Researcher: The target is a class IV aminotransferase from Bacteroidota, possibly just one domain of it: MRILETIQIQNGEILQISYHQARMNAARKQLWQCDNVIDLASTLVVPVEHQNGIVRCRVVYQQEIEEIQFIPYQWKNIRSIKVVEAPPIDYAIKWLERDAFTQLLQENPEVDELIITQNGWVSDATIANLAFWDGKQWLTPNTPLLKGTKRQYLLDTNQIAEKAIKVEDLKHFEKVCLINTFRDLSHEDAISL

The starting minibinder is: RLFLSEKQREEFEKFKENFFKNGITVTKYVITPDGKLTPEDKEFDEDDEEEFLKFYLEYFDDK

The predicted pose of the binder on its target:
Amino acid sequence: MRILETIQIQNGEILQISYHQARMNAARKQLWQCDNVIDLASTLVVPVEHQNGIVRCRVVYQQEIEEIQFIPYQWKNIRSIKVVEAPPIDYAIKWLERDAFTQLLQENPEVDELIITQNGWVSDATIANLAFWDGKQWLTPNTPLLKGTKRQYLLDTNQIAEKAIKVEDLKHFEKVCLINTFRDLSHEDAISL
Amino acid sequence: RLFLSEKQREEFEKFKENFFKNGITVTKYVITPDGKLTPEDKEFDEDDEEEFLKFYLEYFDDK
């Protein structure tokens, strides 16, 4: 029952650490009733070989931290996406295990990513939350599978707004943006609908 | 067993090529029996495609 935090390091700087700390605190409290804080800022020491460029930091934990990894980041171009209705996926906690998402992608090999729906309601892509452009503003489903840290940051800074979005509503949006720790809200990276 | 489409295979091979040609390493720390985070190098065997494919499929989970 291992849990993951995925953190961006940019030129040796740990980005958005307060959002990752909050999610880790909430997960440990929910699952193990842990009220003590394992301070990520003091625990994460960026290795000398990872002080330049964009680096992925993975923190694997349960009650305590079990593993920390630092991996140079490689961008994946995602240019095609399609709607897929899926059975219930238990991902409100960022479990390290993700076979359900891997299987959905394998079943839809013609596209790079998915707009996953649950009982007709739009949720997430496999690696990201979603933001939809309606011609005036960015809207994110109020039914994510996982409340991503970037998603929360964009909500807190009023860059996106929550909305109940059904599959049939998608025809009214111009494009969709994948948002996660490494993917900012971007018109240039968005996929036309 | 995972079965990659031609497009998925091309993307995986490009990622793998970049990883090994640039000498990318995973810097890793694990908990030892004494409770300390201890450095442990992770090296992938380029010939062990199954292990590297699993790493690749897990690599992009960034929510």

How does it sit?

Modeller: The structures and binding effects here are all computed from modelled interfaces, not measured. The binder's first strand, Thr27 to Ile31, pairs with the target strand from Glu66 to Phe70. Its first helix lies by target Pro109, Asp112 and Gln74. The end of its second helix and its tail, Tyr59 to Lys63, reach target Arg56, Lys94, Ile127 and Thr181.

Researcher: Binder Thr27 hydrogen-bonds to target Glu49, His50 and Phe70, while Tyr59 rests against target Arg56, Ile71, Tyr73 and Gln74. Should I expect T27W with Y59D to boost binding?

Modeller: No, expect a decline. The variant has no reliable pose, so I can't describe new contacts. Tryptophan may crowd a small polar site, or aspartate may miss the ring's packing. The starting design remains the current lead.

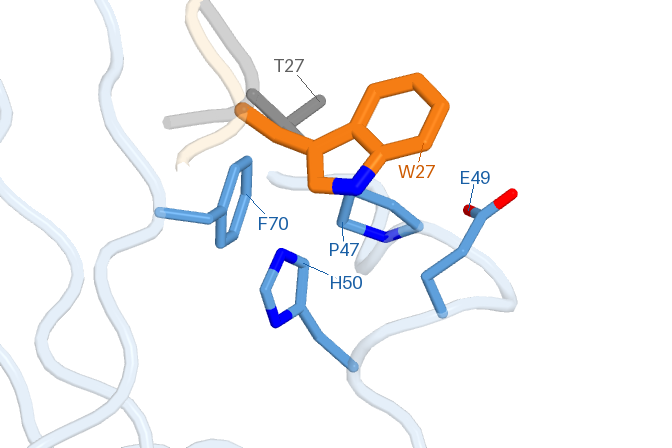
T27W beside target Pro47, Glu49, His50 and Phe70, with the old side chain gray, the new one orange and target residues blue. Here and below, any dashes link polar atoms that lie close in one sampled model; some don't hold up in repeat predictions, and the text doesn't count them.

Researcher: Binder Thr25 only grazes target His50, Phe70 and Pro72. Asp62 forms a salt bridge with target Arg56 and backbone bonds with Thr181. What's the verdict on T25K with D62N?

Modeller: Favourable: predicted binding improves greatly, and this becomes the current lead. Lys25 stays peripheral. Asn62 keeps the Thr181 bonds and hydrogen-bonds to target Thr6, Arg56 and the Ile127 backbone, while binder Glu58 takes over the Arg56 salt bridge. An amide both donates and accepts hydrogen bonds, which may suit this polar site, though neither mutation is tested alone.

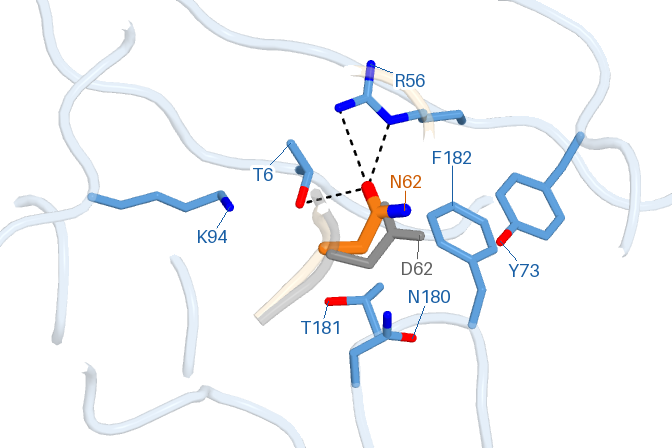
D62N among target Thr6, Arg56, Asn180, Thr181 and Phe182.

Researcher: Binder Phe3 bonds through its backbone to target Gln106, and Phe60 lies against target Tyr73, Lys76 and Ile127. What is the expected affinity change for F3L with F60E?

Modeller: A large predicted decrease. Leu3 keeps the backbone bond, but Glu60 hardly reaches the target, and binder Glu58 loses its Arg56 bridge. Even with Lys76 nearby, a carboxylate is probably a poor substitute for the ring.

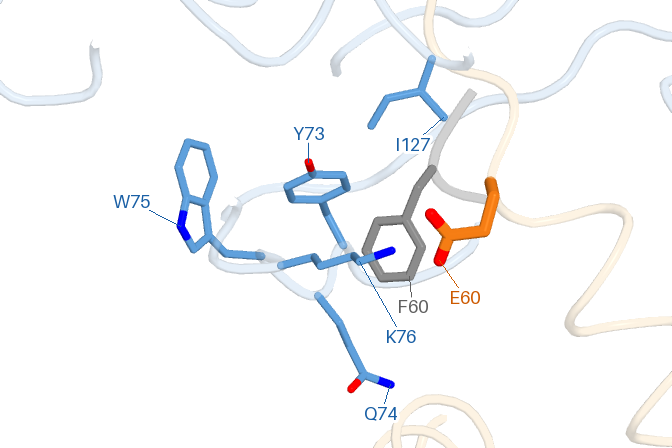
F60E near target Tyr73, Lys76 and Ile127.

Researcher: Binder Tyr59 still covers target Arg56, Ile71, Tyr73 and Gln74. Lys63 pairs with target Asp124 and lies along Ile127, Ala128, Asn129 and Leu146. Could you say whether Y59H with K63I is favourable?

Modeller: Yes, binding is predicted to improve, and the current lead now carries both. His59 retains the Tyr73 contact and hydrogen bonds to Arg56 and the Gln74 backbone. Ile63 gives up the salt bridge, nestles against Lys94, Ala128, Asn129 and Leu146, and makes a backbone bond with Ile127. This partly nonpolar site may value compact packing over charge, but the credit belongs to the pair.

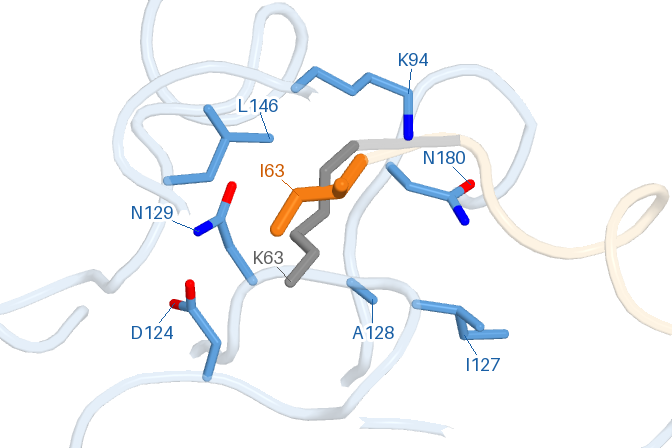
K63I among target Lys94, Asp124, Ile127, Ala128, Asn129 and Leu146.

Researcher: Binder Phe19 just brushes target Gln74, and Ile63 sits as you describe. If F19K and I63M were the only differences from the current lead, would binding remain the same?

Modeller: No, it is predicted to fall sharply, with no dependable pose. Flexible methionine may fit less well than branched isoleucine, or losing Phe19 may unsettle the binder's fold. There are no contacts to decide between them.

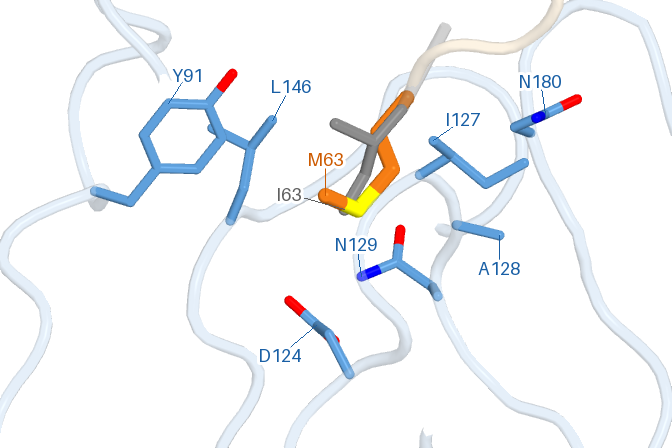
I63M near target Ile127, Ala128, Asn129 and Leu146.

Researcher: Binder Ser5 skims target Pro109, and Phe60 now leans on target Lys76. Should I expect S5E with F60Y to boost binding?

Modeller: No, expect a steep decline. Glu5 meets Pro109 and Tyr60 touches Lys76 and Ile127, but binder Glu58 loses its Arg56 bridge and its packing against Arg58. That shift may matter more than the new contacts.

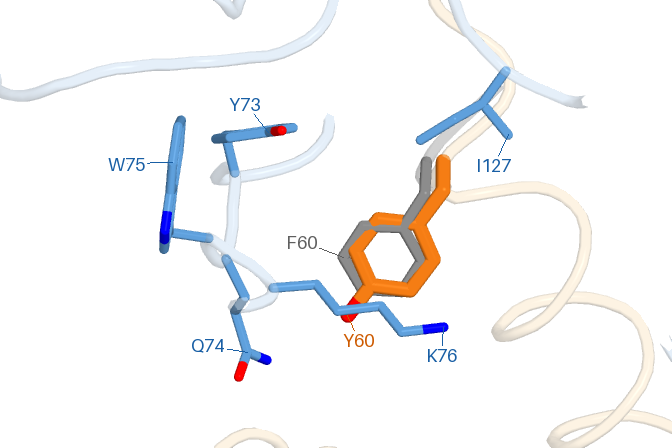
F60Y near target Tyr73, Lys76 and Ile127.

Researcher: With binder Phe19 at the edge of target Gln74 and Phe60 on Lys76, what's the verdict on F19M with F60Y?

Modeller: Unfavourable, with weaker predicted binding. Met19 remains marginal, while Tyr60 contacts Tyr73 and Lys76 and hydrogen-bonds to the Gln74 backbone. These contacts don't explain the decline.

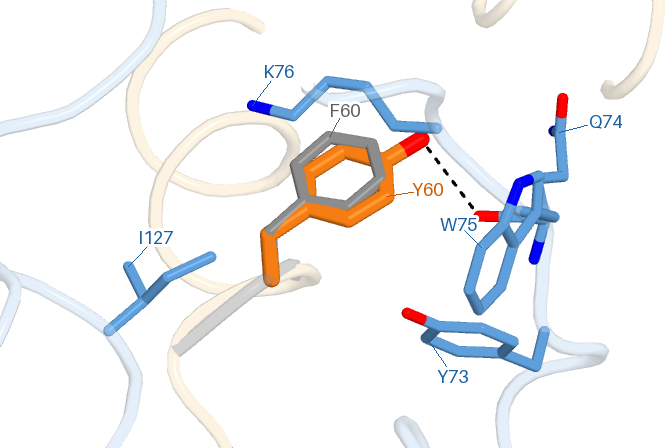
F60Y beside target Tyr73, Gln74 and Lys76.

Researcher: Binder Leu2 lightly touches target Thr102 and Gln106. What is the expected affinity change for L2V, again with F60Y at the Lys76 contact?

Modeller: None to speak of is predicted, so the current lead stays. Val2 rests on Gln106, and Tyr60 repeats its Tyr73, Lys76 and Gln74 contacts. Tyrosine seems tolerable, which casts suspicion on its earlier partners, S5E and F19M.

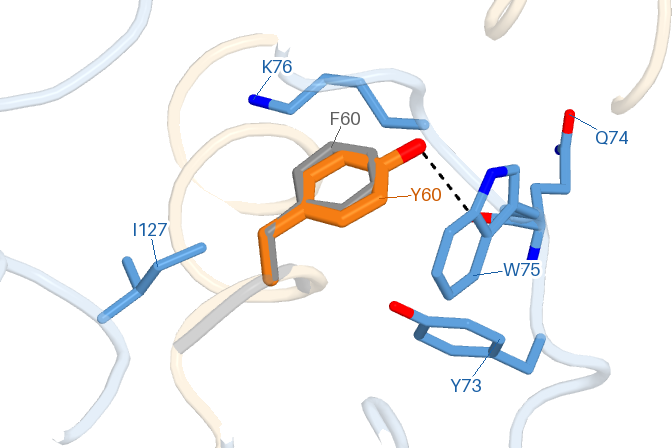
F60Y with target Tyr73, Gln74, Trp75 and Lys76.

Researcher: Binder Tyr56 scarcely meets target Lys76, while binder Glu58 forms salt bridges with target Arg56 and Arg58. Could you say whether Y56E with E58W is favourable?

Modeller: No, it is predicted to be strongly unfavourable. Trp58 finds no lasting contact. Glu56 pairs with target Arg58, but binder His59 loses Tyr73 and Gln74. The arginines probably favour an acid at position 58, and moving it appears to disturb the helix's seating.

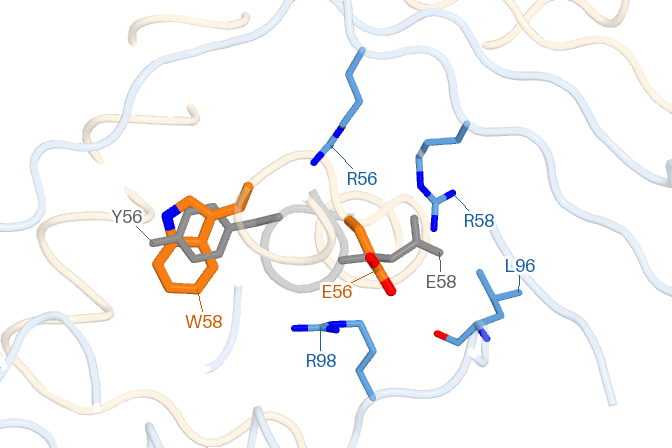
E58W and Y56E near target Arg56, Arg58, Leu96 and Arg98, with the old binder laid onto the new pose.

Researcher: Binder Pro39 has no persistent target contact, and Phe60 rests on target Lys76. If P39K and F60Y were the only differences, would binding remain the same?

Modeller: Yes, about the same is predicted, and neither is kept. Lys39 gains a salt bridge with target Glu49, and Tyr60 again reaches Tyr73, Lys76 and the Gln74 backbone. A charge pair at the rim may gain little because water competes for it.

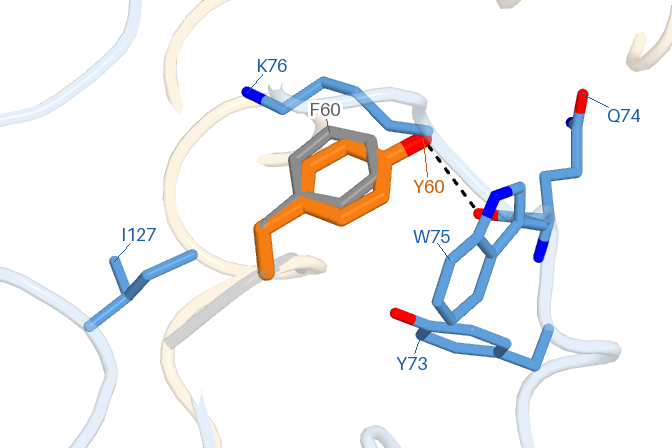
F60Y alongside target Tyr73, Gln74, Lys76 and Ile127.

Researcher: Binder Glu6 makes no regular target contact, and Ile31 lies against target Glu66, backbone bonded to backbone. Should I expect E6G with I31K to boost binding?

Modeller: No, expect essentially no change. Gly6 stays off the interface, and Lys31 keeps the Glu66 packing and backbone bond without forming a salt bridge. The main chain probably does the work here.

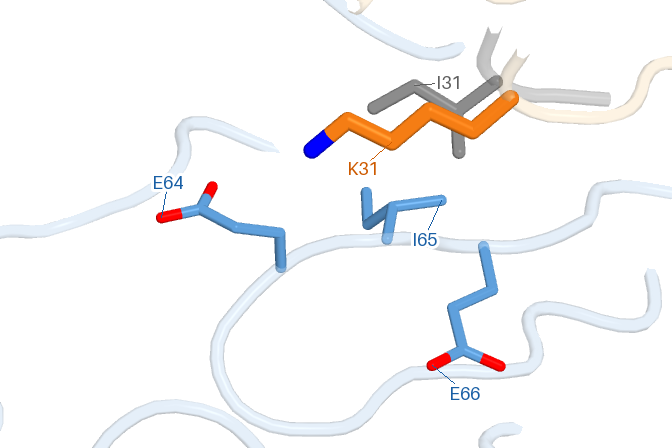
I31K beside target Glu64, Ile65 and Glu66.

Researcher: Binder Glu11 sits near the like-charged target Asp112, and Ile31 still pairs with Glu66. What's the verdict on E11S with I31V?

Modeller: Neutral. Predicted binding is about unchanged, so the current lead stands. Ser11 removes the like-charge pairing and grazes target Lys76, while Val31 preserves the Glu66 contacts. The repulsion was probably mild, and position 31 again looks permissive.

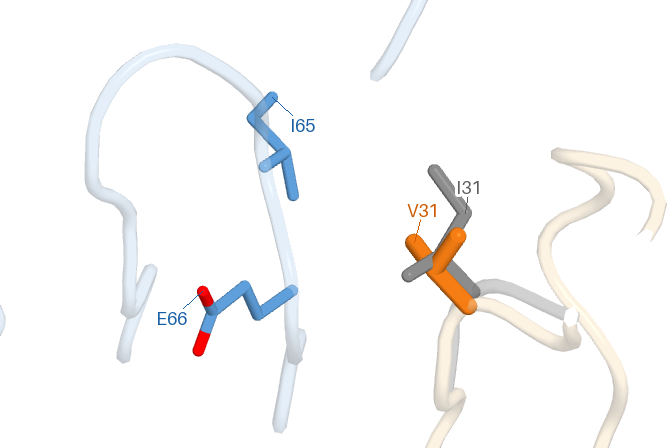
I31V beside target Ile65 and Glu66.

Researcher: Binder Lys28 lies across target Glu67 and Gln69. His59 contacts target Tyr73 and bonds to Arg56 and Gln74. What is the expected affinity change for K28S with H59E?

Modeller: A large predicted decrease. Ser28 makes only glancing contact. Glu59 forms a salt bridge with Arg56 but leaves Tyr73 and Gln74, and binder Glu58 loses its own Arg56 bridge. The acids may compete, though lost packing at position 28 could also contribute.

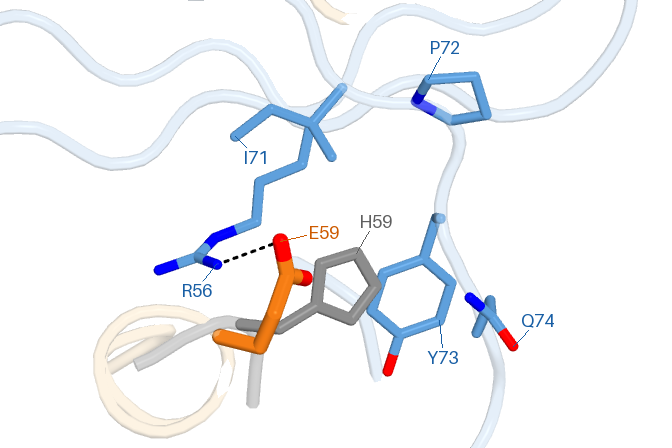
H59E near target Arg56, Tyr73 and Gln74.

Researcher: Binder Leu2 is on the fringe of target Thr102 and Gln106, and Asp61 forms salt bridges with target Lys94 and Arg98. Could you say whether L2A with D61E is favourable?

Modeller: No, predicted binding is much weaker. Ala2 barely reaches Gln106. Glu61 abandons Lys94 and Arg98 for Tyr73, Ile127, Asn180 and Arg183, and binder Glu58 loses its Arg56 bridge. The charge is the same, so the extra length probably misplaces the tail.

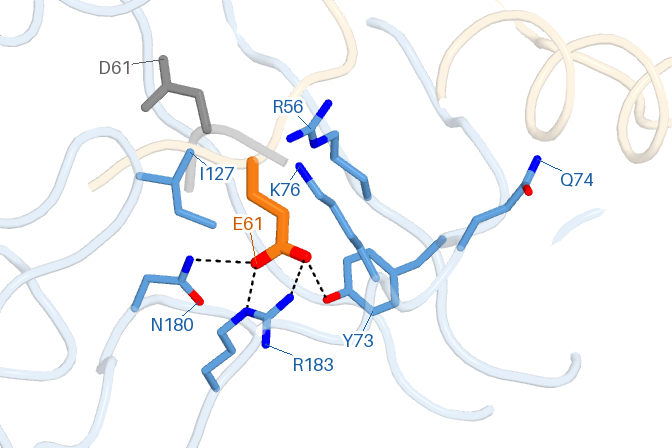
D61E among target Tyr73, Ile127, Asn180 and Arg183.

Researcher: Binder Gln8 brushes target Pro109 and Val111, and His59 holds target Arg56, Tyr73 and Gln74. If Q8W and H59N were the only differences, would binding remain the same?

Modeller: No, it is expected to drop considerably. Trp8 settles on target Leu105. Asn59 stays with Arg56 but loses Tyr73 and Gln74, and binder Glu58's Arg56 bridge goes too. A ring may be what seats position 59, although Trp8 could share the blame.

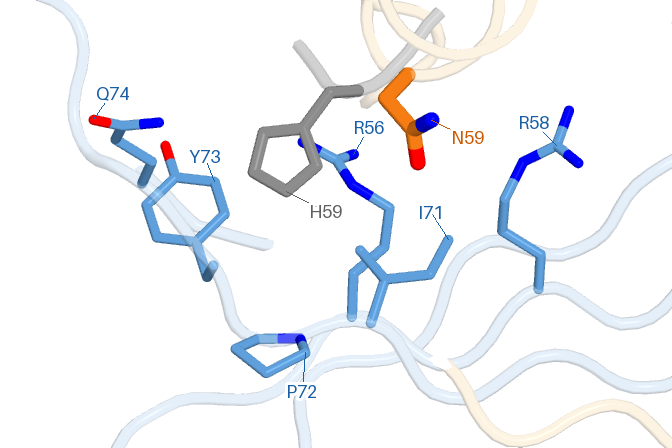
H59N near target Arg56, Arg58, Tyr73 and Gln74.

Researcher: Which design is best overall?

Modeller: The current lead, carrying T25K, Y59H, D62N and K63I. It has a confidently modelled interface and is predicted to bind far better than the start. Its sequence is: RLFLSEKQREEFEKFKENFFKNGIKVTKYVITPDGKLTPEDKEFDEDDEEEFLKFYLEHFDNI

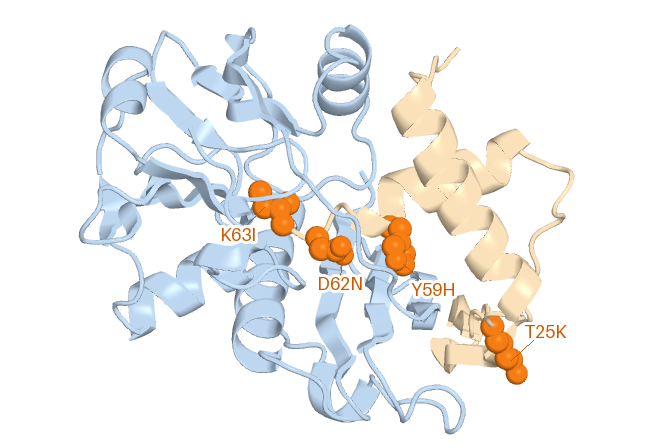
The whole final complex, target pale blue and binder pale orange, with side chains that differ from the start as orange spheres.

Researcher: What does this target want from a binder?

Modeller: Mutations always come in pairs here, so single-position preferences are inferences. The predictions favour a strand paired along target Glu66 to Phe70, keeping small, polar Thr27 and long Lys28, with freedom at binder position 31.

Above all, they favour a precise fit at binder positions 58 to 63. That means glutamate at 58 for target Arg56 and Arg58, a ring such as histidine at 59 against Tyr73, and phenylalanine or tyrosine at 60 on Lys76. The tail does best with short aspartate at 61 for Lys94 and Arg98, asparagine at 62 by Thr6 and Thr181, and isoleucine at 63 against Ala128 and Leu146.

They argue against acids at 59 or 60, lengthening Asp61, replacing Phe19, and anything that breaks Glu58's bridge to target Arg56, a recurring loss in the large predicted declines. Adding a salt bridge or removing a repulsion at the rim shows no predicted benefit.